# Nanobody variants against a Janthinobacterium DUF2004 domain-containing protein

Target sequence: MEMAVTDSLRQQAYALAAAFVHTLDRRDPVALQRDWALSAAVAEEVIDMLDSYFAANQVLSLAPLAQAFVPGKGDRPAVDVYATDAGPLGLECLLLADGEPDEATLHLEMSGHDGALRLHYHYIGS

Starting nanobody, numbered sequentially like the target: QLQLVESGGGLVQPGGSLRLSCEASGFTSSSIFSGWYRQAPGKQRELVAYILSDGTIDYADSVKGRFTISRDNAKNTVYLQMNSLRPEDTAIYYCAKQVSLGYGLLLFYWGKGTPVTVSS

The two are predicted to dock like this:
């Protein structure tokens, strides 16, 4: 069943993505598995991918809430929430390093209903 | 039972201040995300402020510089200090938390809301 993208769902998606990027910033493979259901192999792969894009001392974040949904370069927002044919919402999030945009984009899906939302990690790419 | 109870709302004149509290009970693990949303009549709920487990904080532009989120982990309570209130801040304010239950299960909890009215 296809989820419609409402302002309320977009704001909840932001909250989930912010928490996920916080976990990525910590490079915490146990939390990635426990809280976000990544397998041990995927958690290691994600951390290796982050280390290929970013220096160890750079702080990773989502775009600030005030800027997240404002269309930016290429007419796409820094946090792009969209409907998919399969039903879950898609999220494409720029990863900021020390508050500045970088090449890396985080690809996620969000599924469920109010009060029981799940976030699924897909990949990081450029 | 997992519960979020907001308090501190009320009627206030423009330029006034209110401090909202959100007390959490029945939670077995730390919140990853704690935030305040608001919903004005005829509008959808919007996120106005949040704090992450590491202390990272952000605000919506409309409240930046006027509202301050904080927490007291010993009391399991999150606060929203609202200064320089304007009529457009009139809304029901909801506390929200994301809690990990483990096994990849994240739950997004809402309080019942506390109404705030700013009128001249």
């Amino acid at each position: 069943m296809e989820m419609a993208v409402t302002d309320s769902l977009r704001q909840q998606a932001y909250a989930l993505a912010a928490a996920f990027v916080h976990t990525l910033d910590r490079r915490d493979p146990v939390a990635l598995q426990r809280d976000w259901a990544l397998s041990a192999a995927v958690a290691e792969e994600v951390i290796d991918m982050l280390d290929s894009y970013f220096a160890a001392n750079q702080v990773l974040s989502l775009a600030p809430l005030a800027q997240a949904f404002v269309p930016g370069k290429g007419d796409r927002p820094a946090v792009d929430v969209y409907a998919t044919d399969a039903g879950p919402l898609g999220l494409e999030c720029l990863l900021l390093a020390d508050g500045e945009p970088d090449e890396a984009t985080l690809h996620l899906e969000m599924s469920g209903h109010d009060g029981a939302l799940r976030l699924h990690y897909h990949y990081i790419g450029s | 039972q997992l519960q979020l109870v907001e308090s501190g709302g009320g009627l206030v004149q423009p330029g006034g201040s209110l401090r909202l509290s959100c007390e959490a009970s029945g939670f077995t693990s730390s919140s990853i995300f704690s935030g305040w949303y608001r919903q004005a009549p005829g509008k959808q709920r919007e996120l106005v402020a949040y704090i992450l487990s590491d202390g990272t904080i952000d605000y919506a532009d409309s409240v930046k510089g006027r509202f301050t989120i904080s927490r007291d982990n010993a009391k399991n309570t999150v606060y929203l200090q609202m200064n320089s209130l304007r009529p457009e801040d009139t809304a029901i304010y909801y506390c929200a938390k994301q809690v990990s239950l483990g096994y990849g299960l994240l739950l997004f909890y809402w309080g019942k809301g506390t109404p705030v009215t700013v009128s001249s």

The structures and the effect of each mutation were inferred from computational predictions, not measured.

## 1. Phe33Leu + Thr56Ile + Leu106Phe

In the starting binder, Phe33 (CDR1) rested on target Ala15, Thr56 (CDR2) had no stable partner, and Leu106 (CDR3) lay against target Trp36. The predicted effect of the three mutations on affinity was beneficial, and this variant became the reference, the design on which further mutations were made.

Leu33 still met target Ala15, and Ile56 reached His22. Phe106 covered target Leu16 as well as Trp36, and the CDR3 backbone gained hydrogen bonds to Gly115 and Leu117. Fuller hydrophobic packing and pairing along the target's strand may have helped, though no single mutation could be credited.

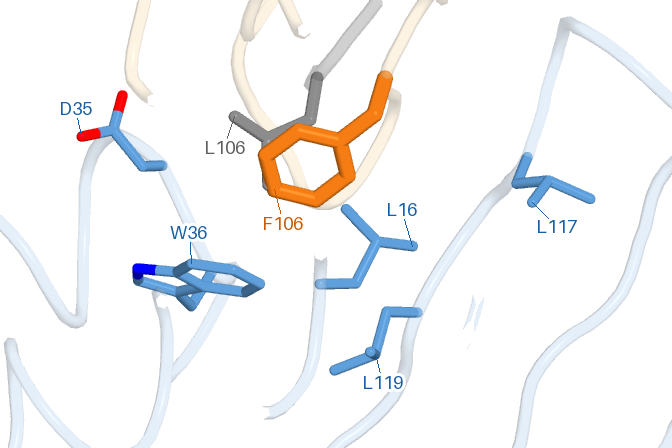
Leu106Phe, with the old side chain gray, the new one orange, and target Leu16, Asp35, Trp36, Leu117 and Leu119 blue. Only one of the repeated predictions is pictured each time, with dashes for its possible hydrogen bonds; the description keeps to bonds found in a majority of the models.

## 2. Gly104Trp + Phe106Asn

In CDR3, Gly104 made backbone hydrogen bonds with target Asp35 and Leu119, while Phe106 sat on Leu16 and Trp36. Set against the reference, the variant was far inferior in predicted binding and was dropped.

It could not be placed reliably on the target, so its contacts were unknown. The bulky tryptophan may have crowded the loop, and polar asparagine was probably a poor match for a hydrophobic patch.

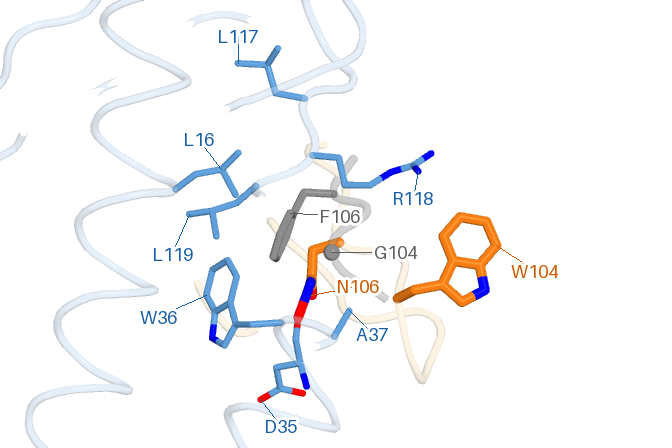
Gly104Trp + Phe106Asn, with target residues including Leu16, Asp35, Trp36 and Leu119.

## 3. Gly104His

Binder Gly104, which bridged the backbones of target Asp35 and Leu119, was now mutated alone. Swapped into the reference, histidine severely impaired modelled binding, so glycine stayed.

His104 touched target Ala37 and His120 and kept the bond to Leu119, but not the one to Asp35. Binder Ser100 and Tyr103 also lost their hydrogen bonds to target Asp35 and Arg34, respectively. Making room for a side chain probably shifted the loop away from this helix.

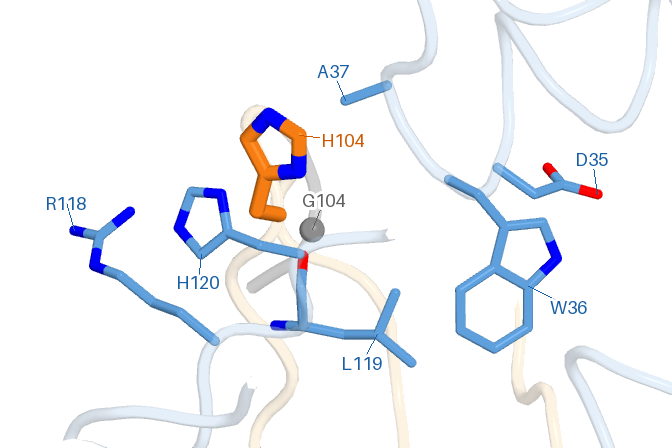
Gly104His, with target residues including Asp35, Ala37, Leu119 and His120.

## 4. Tyr59Val + Gly102Leu + Leu105Tyr

Tyr59 in CDR2 grazed target Leu65 and Ala66. In CDR3, Gly102 brushed target Arg34 and Asp35, and Leu105 leaned on Arg118. The prediction flagged this combination as probably looser than the reference, and it was set aside.

Tyr105 added target Ala116, Val59 only skimmed Leu65, and Leu102 found no lasting partner. Hydrogen bonds from binder Ser100, Tyr103 and Gly104 to target Arg34 and Asp35 disappeared, which may have outweighed the extra packing.

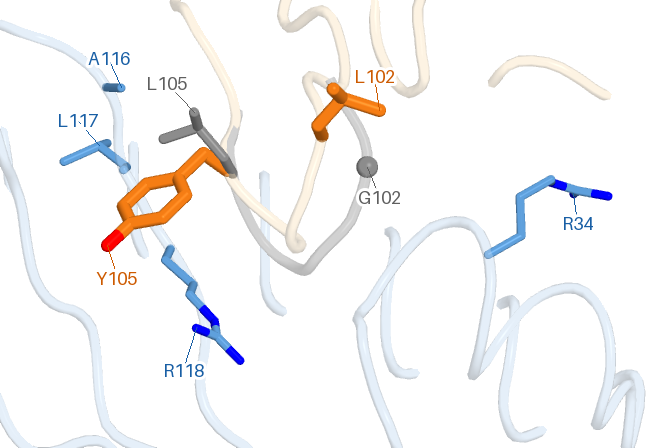
Gly102Leu + Leu105Tyr, with target Arg34, Ala116, Leu117 and Arg118.

## 5. Gly102Tyr + Phe106Leu

Binder Gly102 lay at the fringe of target Arg34 and Asp35, and Phe106 covered Leu16 and Trp36. Taken together, the mutations appeared to strongly disfavor predicted binding, and neither was kept.

Tyr102 only grazed target Arg34, while Leu106 retained the phenylalanine's partners. Nearby, binder Gly104 lost its bond to target Leu119, and binder Ile32 and Phe108 lost their packing with Trp36 and Gly115. The loop may have seated less snugly, through either mutation or both.

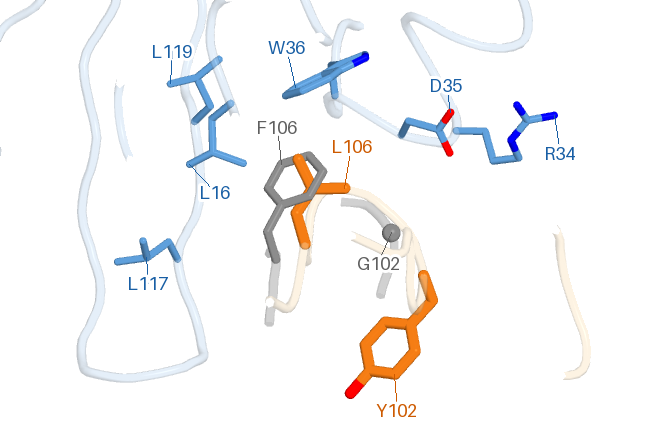
Gly102Tyr + Phe106Leu, with target residues including Leu16, Arg34, Trp36 and Leu119.

## 6. Tyr50Glu

Tyr50 in CDR2 lay against target Tyr14. The Tyr50Glu variant was predicted to engage the target much less strongly than the reference did, and was discarded.

No dependable bound structure emerged. The likely cause was the exchange of a broad aromatic surface for a charged group that would be costly to bury against the target's ring.

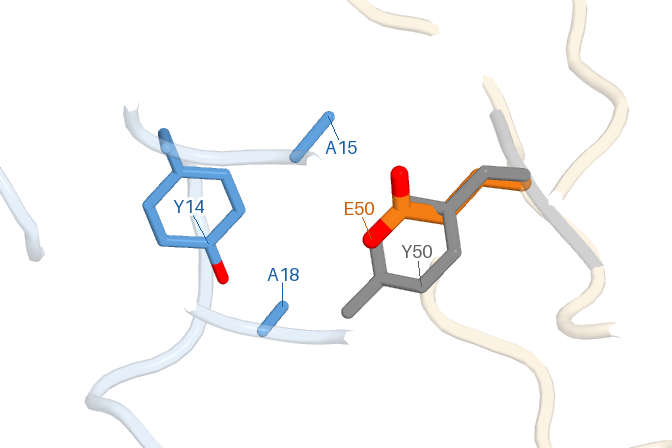
Tyr50Glu, with target Tyr14, Ala15 and Ala18.

## 7. Ser31Ile + Ile57Thr

Neither Ser31 in CDR1 nor Ile57 in CDR2 touched the target consistently. The computed effect of mutating both on affinity was beneficial, and the pair joined the reference.

The new side chains made no steady contact either, although binder Tyr50 gained packing with target Ala18. An indirect effect on loop shape was possible, but the contacts did not explain the gain.

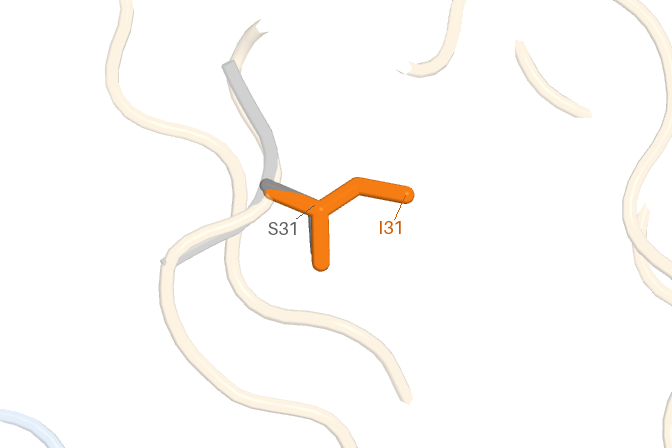
Ser31Ile, with no target residue near enough to be drawn.

## 8. Asp54Ser + Leu105Ile + Phe106Leu

Asp54 in CDR2 touched and hydrogen-bonded to target His22. Binder Leu105 met target Arg118, and Phe106 met Leu16 and Trp36. Introduced into the reference, the three mutations impaired predicted binding and were not retained.

Ser54 and Ile105 preserved the earlier contacts, but Leu106 no longer reached target Leu16. Binder Tyr103 and Gly104 lost bonds to target Arg118, Asp35 and Leu119, while framework Gln44 and Leu47 gained contacts. A less well anchored CDR3 was a plausible cause.

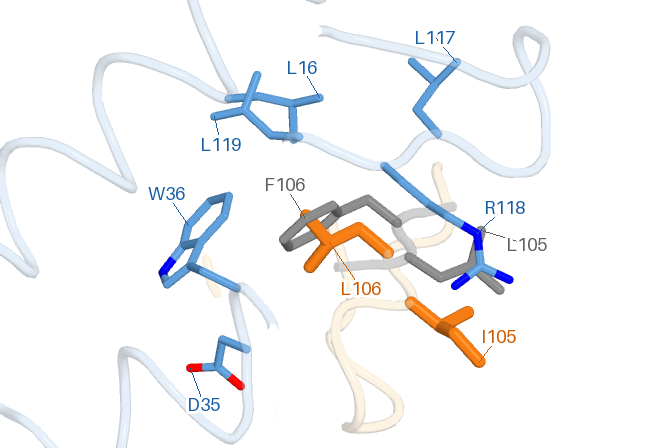
Leu105Ile + Phe106Leu, with target residues including Leu16, Trp36 and Arg118.

## 9. Leu52Ile

Leu52 in CDR2 rested on Ala19 and His22 of a target helix. Leu52Ile was flagged as probably indistinguishable from the reference in predicted affinity, and leucine stayed.

Ile52 held on to target His22 but lost Ala19, suggesting that this small contact mattered little.

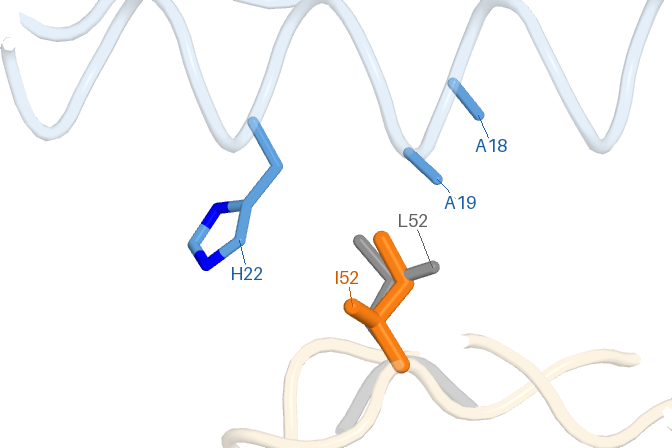
Leu52Ile, with target Ala18, Ala19 and His22.

## 10. Asp58Asn

Asp58 in CDR2 hydrogen-bonded to the backbone of Leu65 in a target loop. On its own, Asp58Asn appeared to disfavor modelled binding and was left out.

Asn58 only brushed target Pro64 and Leu65, and the hydrogen bond was gone. Although the two side chains are similar in size, the charged carboxylate was probably the better acceptor for a backbone NH.

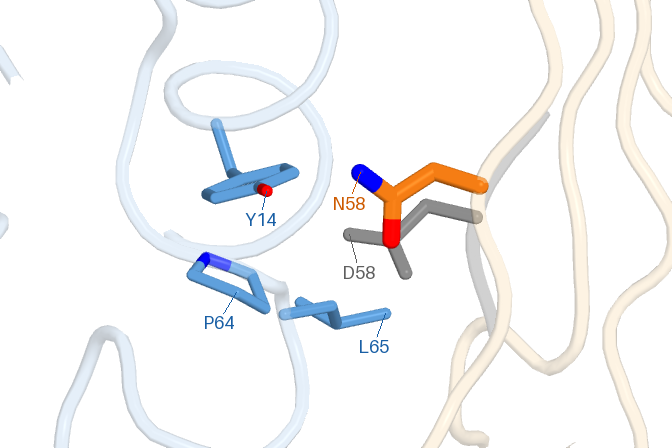
Asp58Asn, with target Tyr14, Pro64 and Leu65.

## 11. Tyr103Asp + Gly104Pro

The backbone of binder Tyr103 bonded to target Arg34 and Arg118, and that of Gly104 to Asp35 and Leu119. As a pair, the mutations appeared to weigh heavily against predicted binding, and the reference stood.

Asp103 formed a salt bridge with target Arg118, and Pro104 touched Ala37 while still bonding to Leu119. However, the loop's hydrogen bonds to target Arg34 and Asp35 were lost, as was binder Tyr50's packing with Tyr14. Rigid proline may have distorted the loop more than a salt bridge could offset.

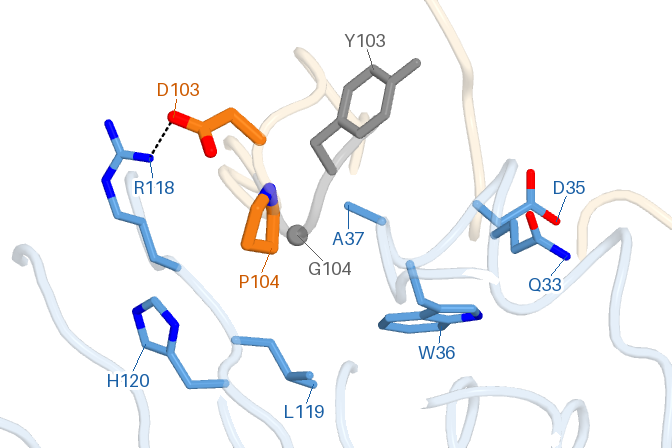
Tyr103Asp + Gly104Pro, with target residues including Asp35, Ala37, Arg118 and Leu119.

## 12. Leu105Glu + Phe106Val + Phe108Asn

In CDR3, Leu105 lay on target Arg118, Phe106 on Leu16 and Trp36, and Phe108 across Gln12, Leu16, Gly115 and Leu117. The variant was predicted to engage the target about as strongly as the reference did, and was not adopted.

Val106 touched target Leu16, Asp35 and Trp36, whereas Glu105 and Asn108 made only glancing contacts. Backbone bonds to target Asp35, Gly115 and Leu117 were lost. Binder Gln44, Leu47 and Gln98 gained contacts with target Ser8, Gln11 and Ala15, but these did not clearly explain why so much change was tolerated.

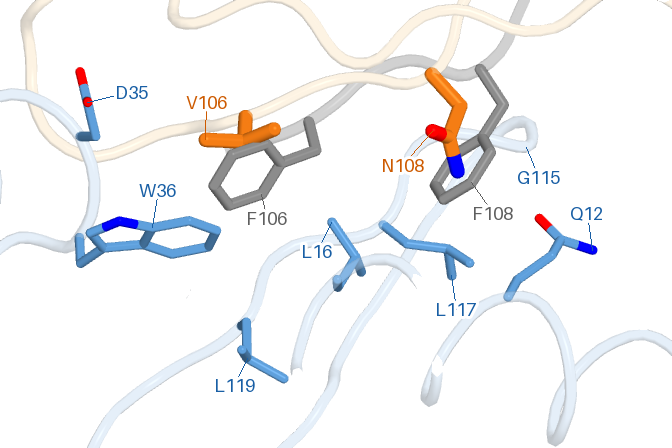
Phe106Val + Phe108Asn, with target residues including Gln12, Leu16, Trp36 and Leu117.

## 13. Asp54Thr

Binder Asp54 sat against target His22 and shared a hydrogen bond with it. The prediction for Asp54Thr was essentially no effect on affinity, so aspartate remained.

Thr54 kept both interactions and also reached target Arg26. A small hydrogen-bonding side chain seemed sufficient here, with or without a negative charge.

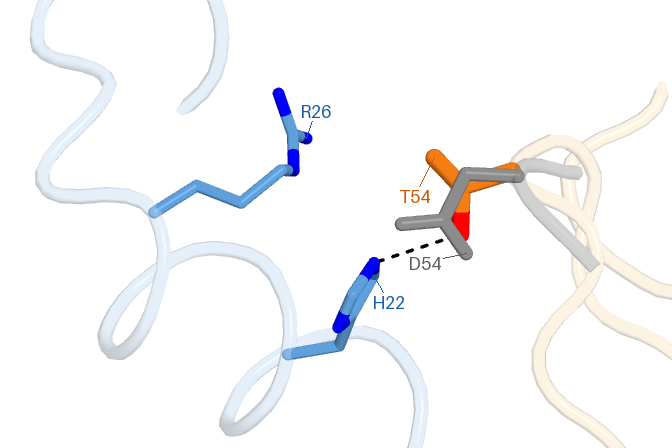
Asp54Thr, with target His22 and Arg26.

## 14. Phe108Arg

Binder Phe108 spread over target Gln12, Leu16, Gly115 and Leu117, with a backbone bond to Gly115. Compared with the reference, the Phe108Arg variant was superior in predicted binding and became the new reference.

Arg108 kept the backbone bond and the Gln12 contact, and added a hydrogen bond to target Ser8 and a salt bridge with Asp114. Binder Phe106 also gained target Leu119. The long, positive side chain apparently made enough of these polar partners to outweigh the lost hydrophobic packing.

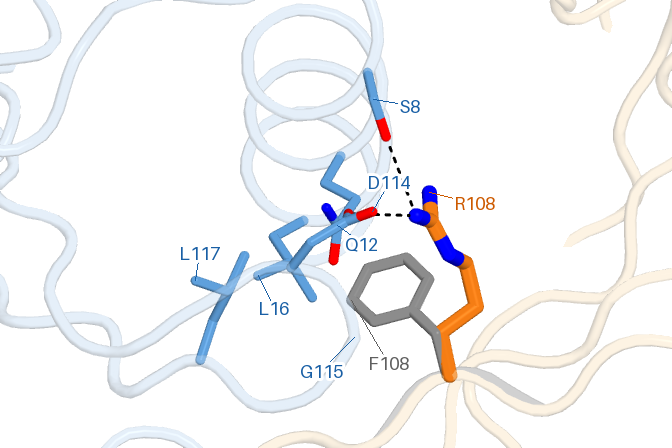
Phe108Arg, with target residues including Ser8, Gln12, Asp114 and Gly115.

## 15. Phe106Val

Binder Phe106 now nestled among target Leu16, Trp36 and Leu119. Placed in the reference, Phe106Val sharply impaired computed binding and was rejected.

Val106 kept target Leu16, Trp36 and the backbone bond to Leu117 but fell short of Leu119, and binder Arg108 lost its bond to Ser8. Valine probably underfilled the patch. It had been tolerated in variant 12 alongside Glu105 and Asn108, so its cost seemed to depend on the rest of the loop.

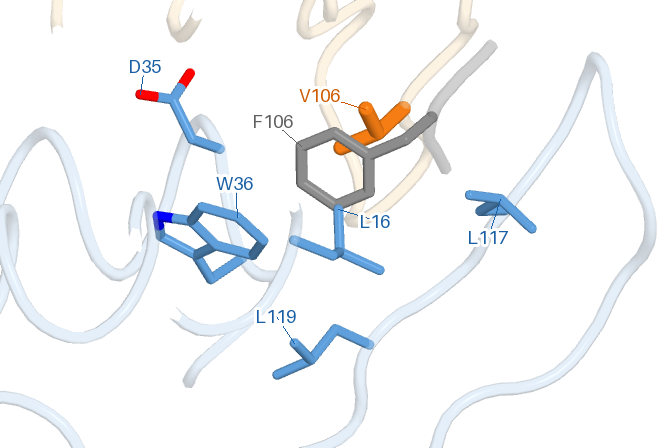
Phe106Val, with target Leu16, Asp35, Trp36, Leu117 and Leu119.

## 16. Ser100Leu + Phe106Leu + Arg108Glu

In CDR3, Ser100 hydrogen-bonded to target Asp35, Phe106 contacted Leu16, Trp36 and Leu119, and Arg108 paired with Asp114. The prediction marked this variant as probably far looser than the reference, and it went no further.

Leu100 touched target Asp35 without a hydrogen bond, and the Leu106 side chain met only Leu16. Glu108 bonded to target Gln12 but brought a negative charge close to Asp114. Repulsion, reduced packing and the missing bond could all have contributed.

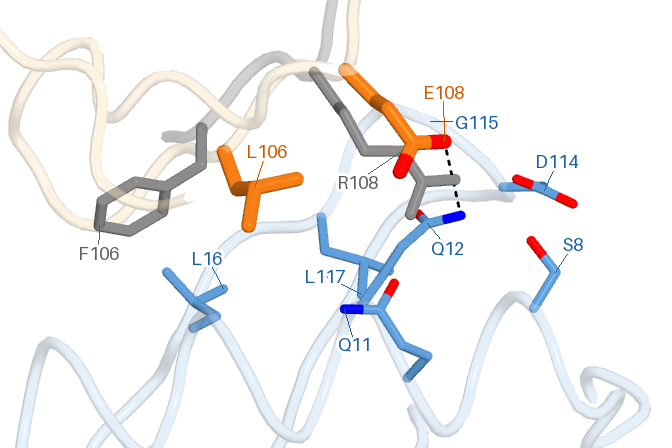
Phe106Leu + Arg108Glu, with target residues including Gln12, Leu16 and Asp114.

## 17. Ser100Val + Arg108Asn

Binder Ser100 bonded to target Asp35, and Arg108 to Ser8 and Asp114. In combination, the mutations appeared to disfavor predicted binding, leaving the reference unchanged.

Val100 stayed against target Asp35 but had no hydroxyl to offer. Asn108 hydrogen-bonded to target Gln12 and the Asp114 backbone, and binder Phe106 lost Leu119. The neutral bonds probably did not make up for the salt bridge and the serine's bond.

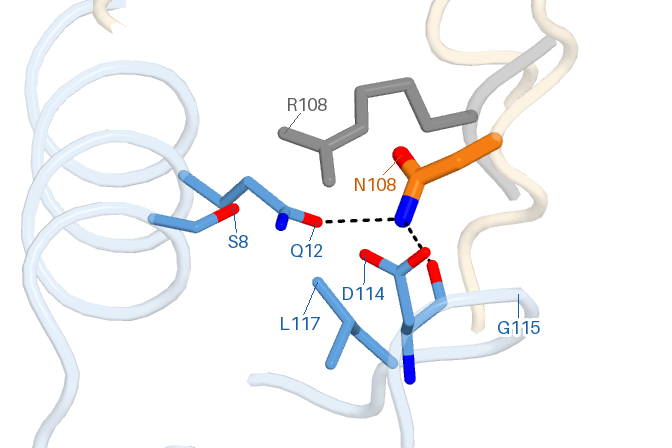
Arg108Asn, with target Ser8, Gln12, Asp114, Gly115 and Leu117.

## Final design

The best design was variant 14, which carried Ser31Ile + Phe33Leu + Thr56Ile + Ile57Thr + Leu106Phe + Phe108Arg. It ranked far above the start in predicted binding, and its interface was modelled with confidence.

Final sequence: QLQLVESGGGLVQPGGSLRLSCEASGFTSSIILSGWYRQAPGKQRELVAYILSDGITDYADSVKGRFTISRDNAKNTVYLQMNSLRPEDTAIYYCAKQVSLGYGLFLRYWGKGTPVTVSS

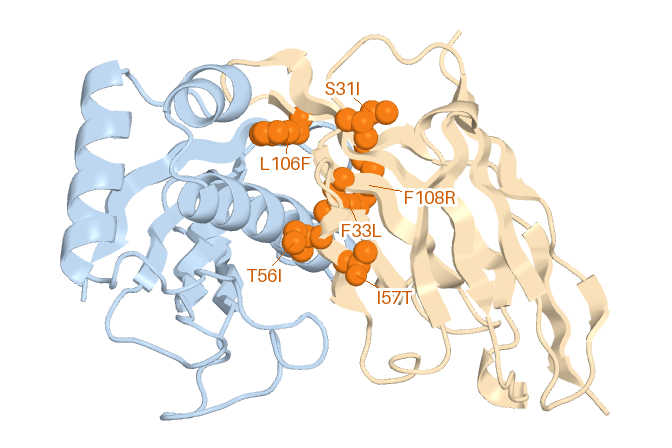
The final complex, with the target pale blue, the binder pale orange, and side chains that differ from the start as orange spheres.

## What the predictions favored

The predictions favored a CDR3 whose backbone bonded to target Arg34 and Asp35 and paired with the stretch from Gly115 to Leu119. Within that loop they preferred a small hydroxyl at 100 for target Asp35, glycine at 104, phenylalanine at 106 for the Leu16, Trp36 and Leu119 patch, and arginine at 108 for Ser8 and Asp114.

In CDR2, they favored aromatic Tyr50 against target Tyr14 and the Asp58 carboxylate at the backbone of target Leu65. Binder positions 52, 54 and 56 surrounded target His22 and allowed some latitude: leucine or isoleucine served at 52, and aspartate or threonine at 54.

The clearest things to avoid in the binder were replacing Gly104, glutamate at 50 and asparagine at 58. Smaller residues at 106 usually fared worse. Bulk at 102, a hydrophobic residue at 100 and a negative charge at 108 also accompanied weaker predicted binding, though each was tested only alongside other mutations.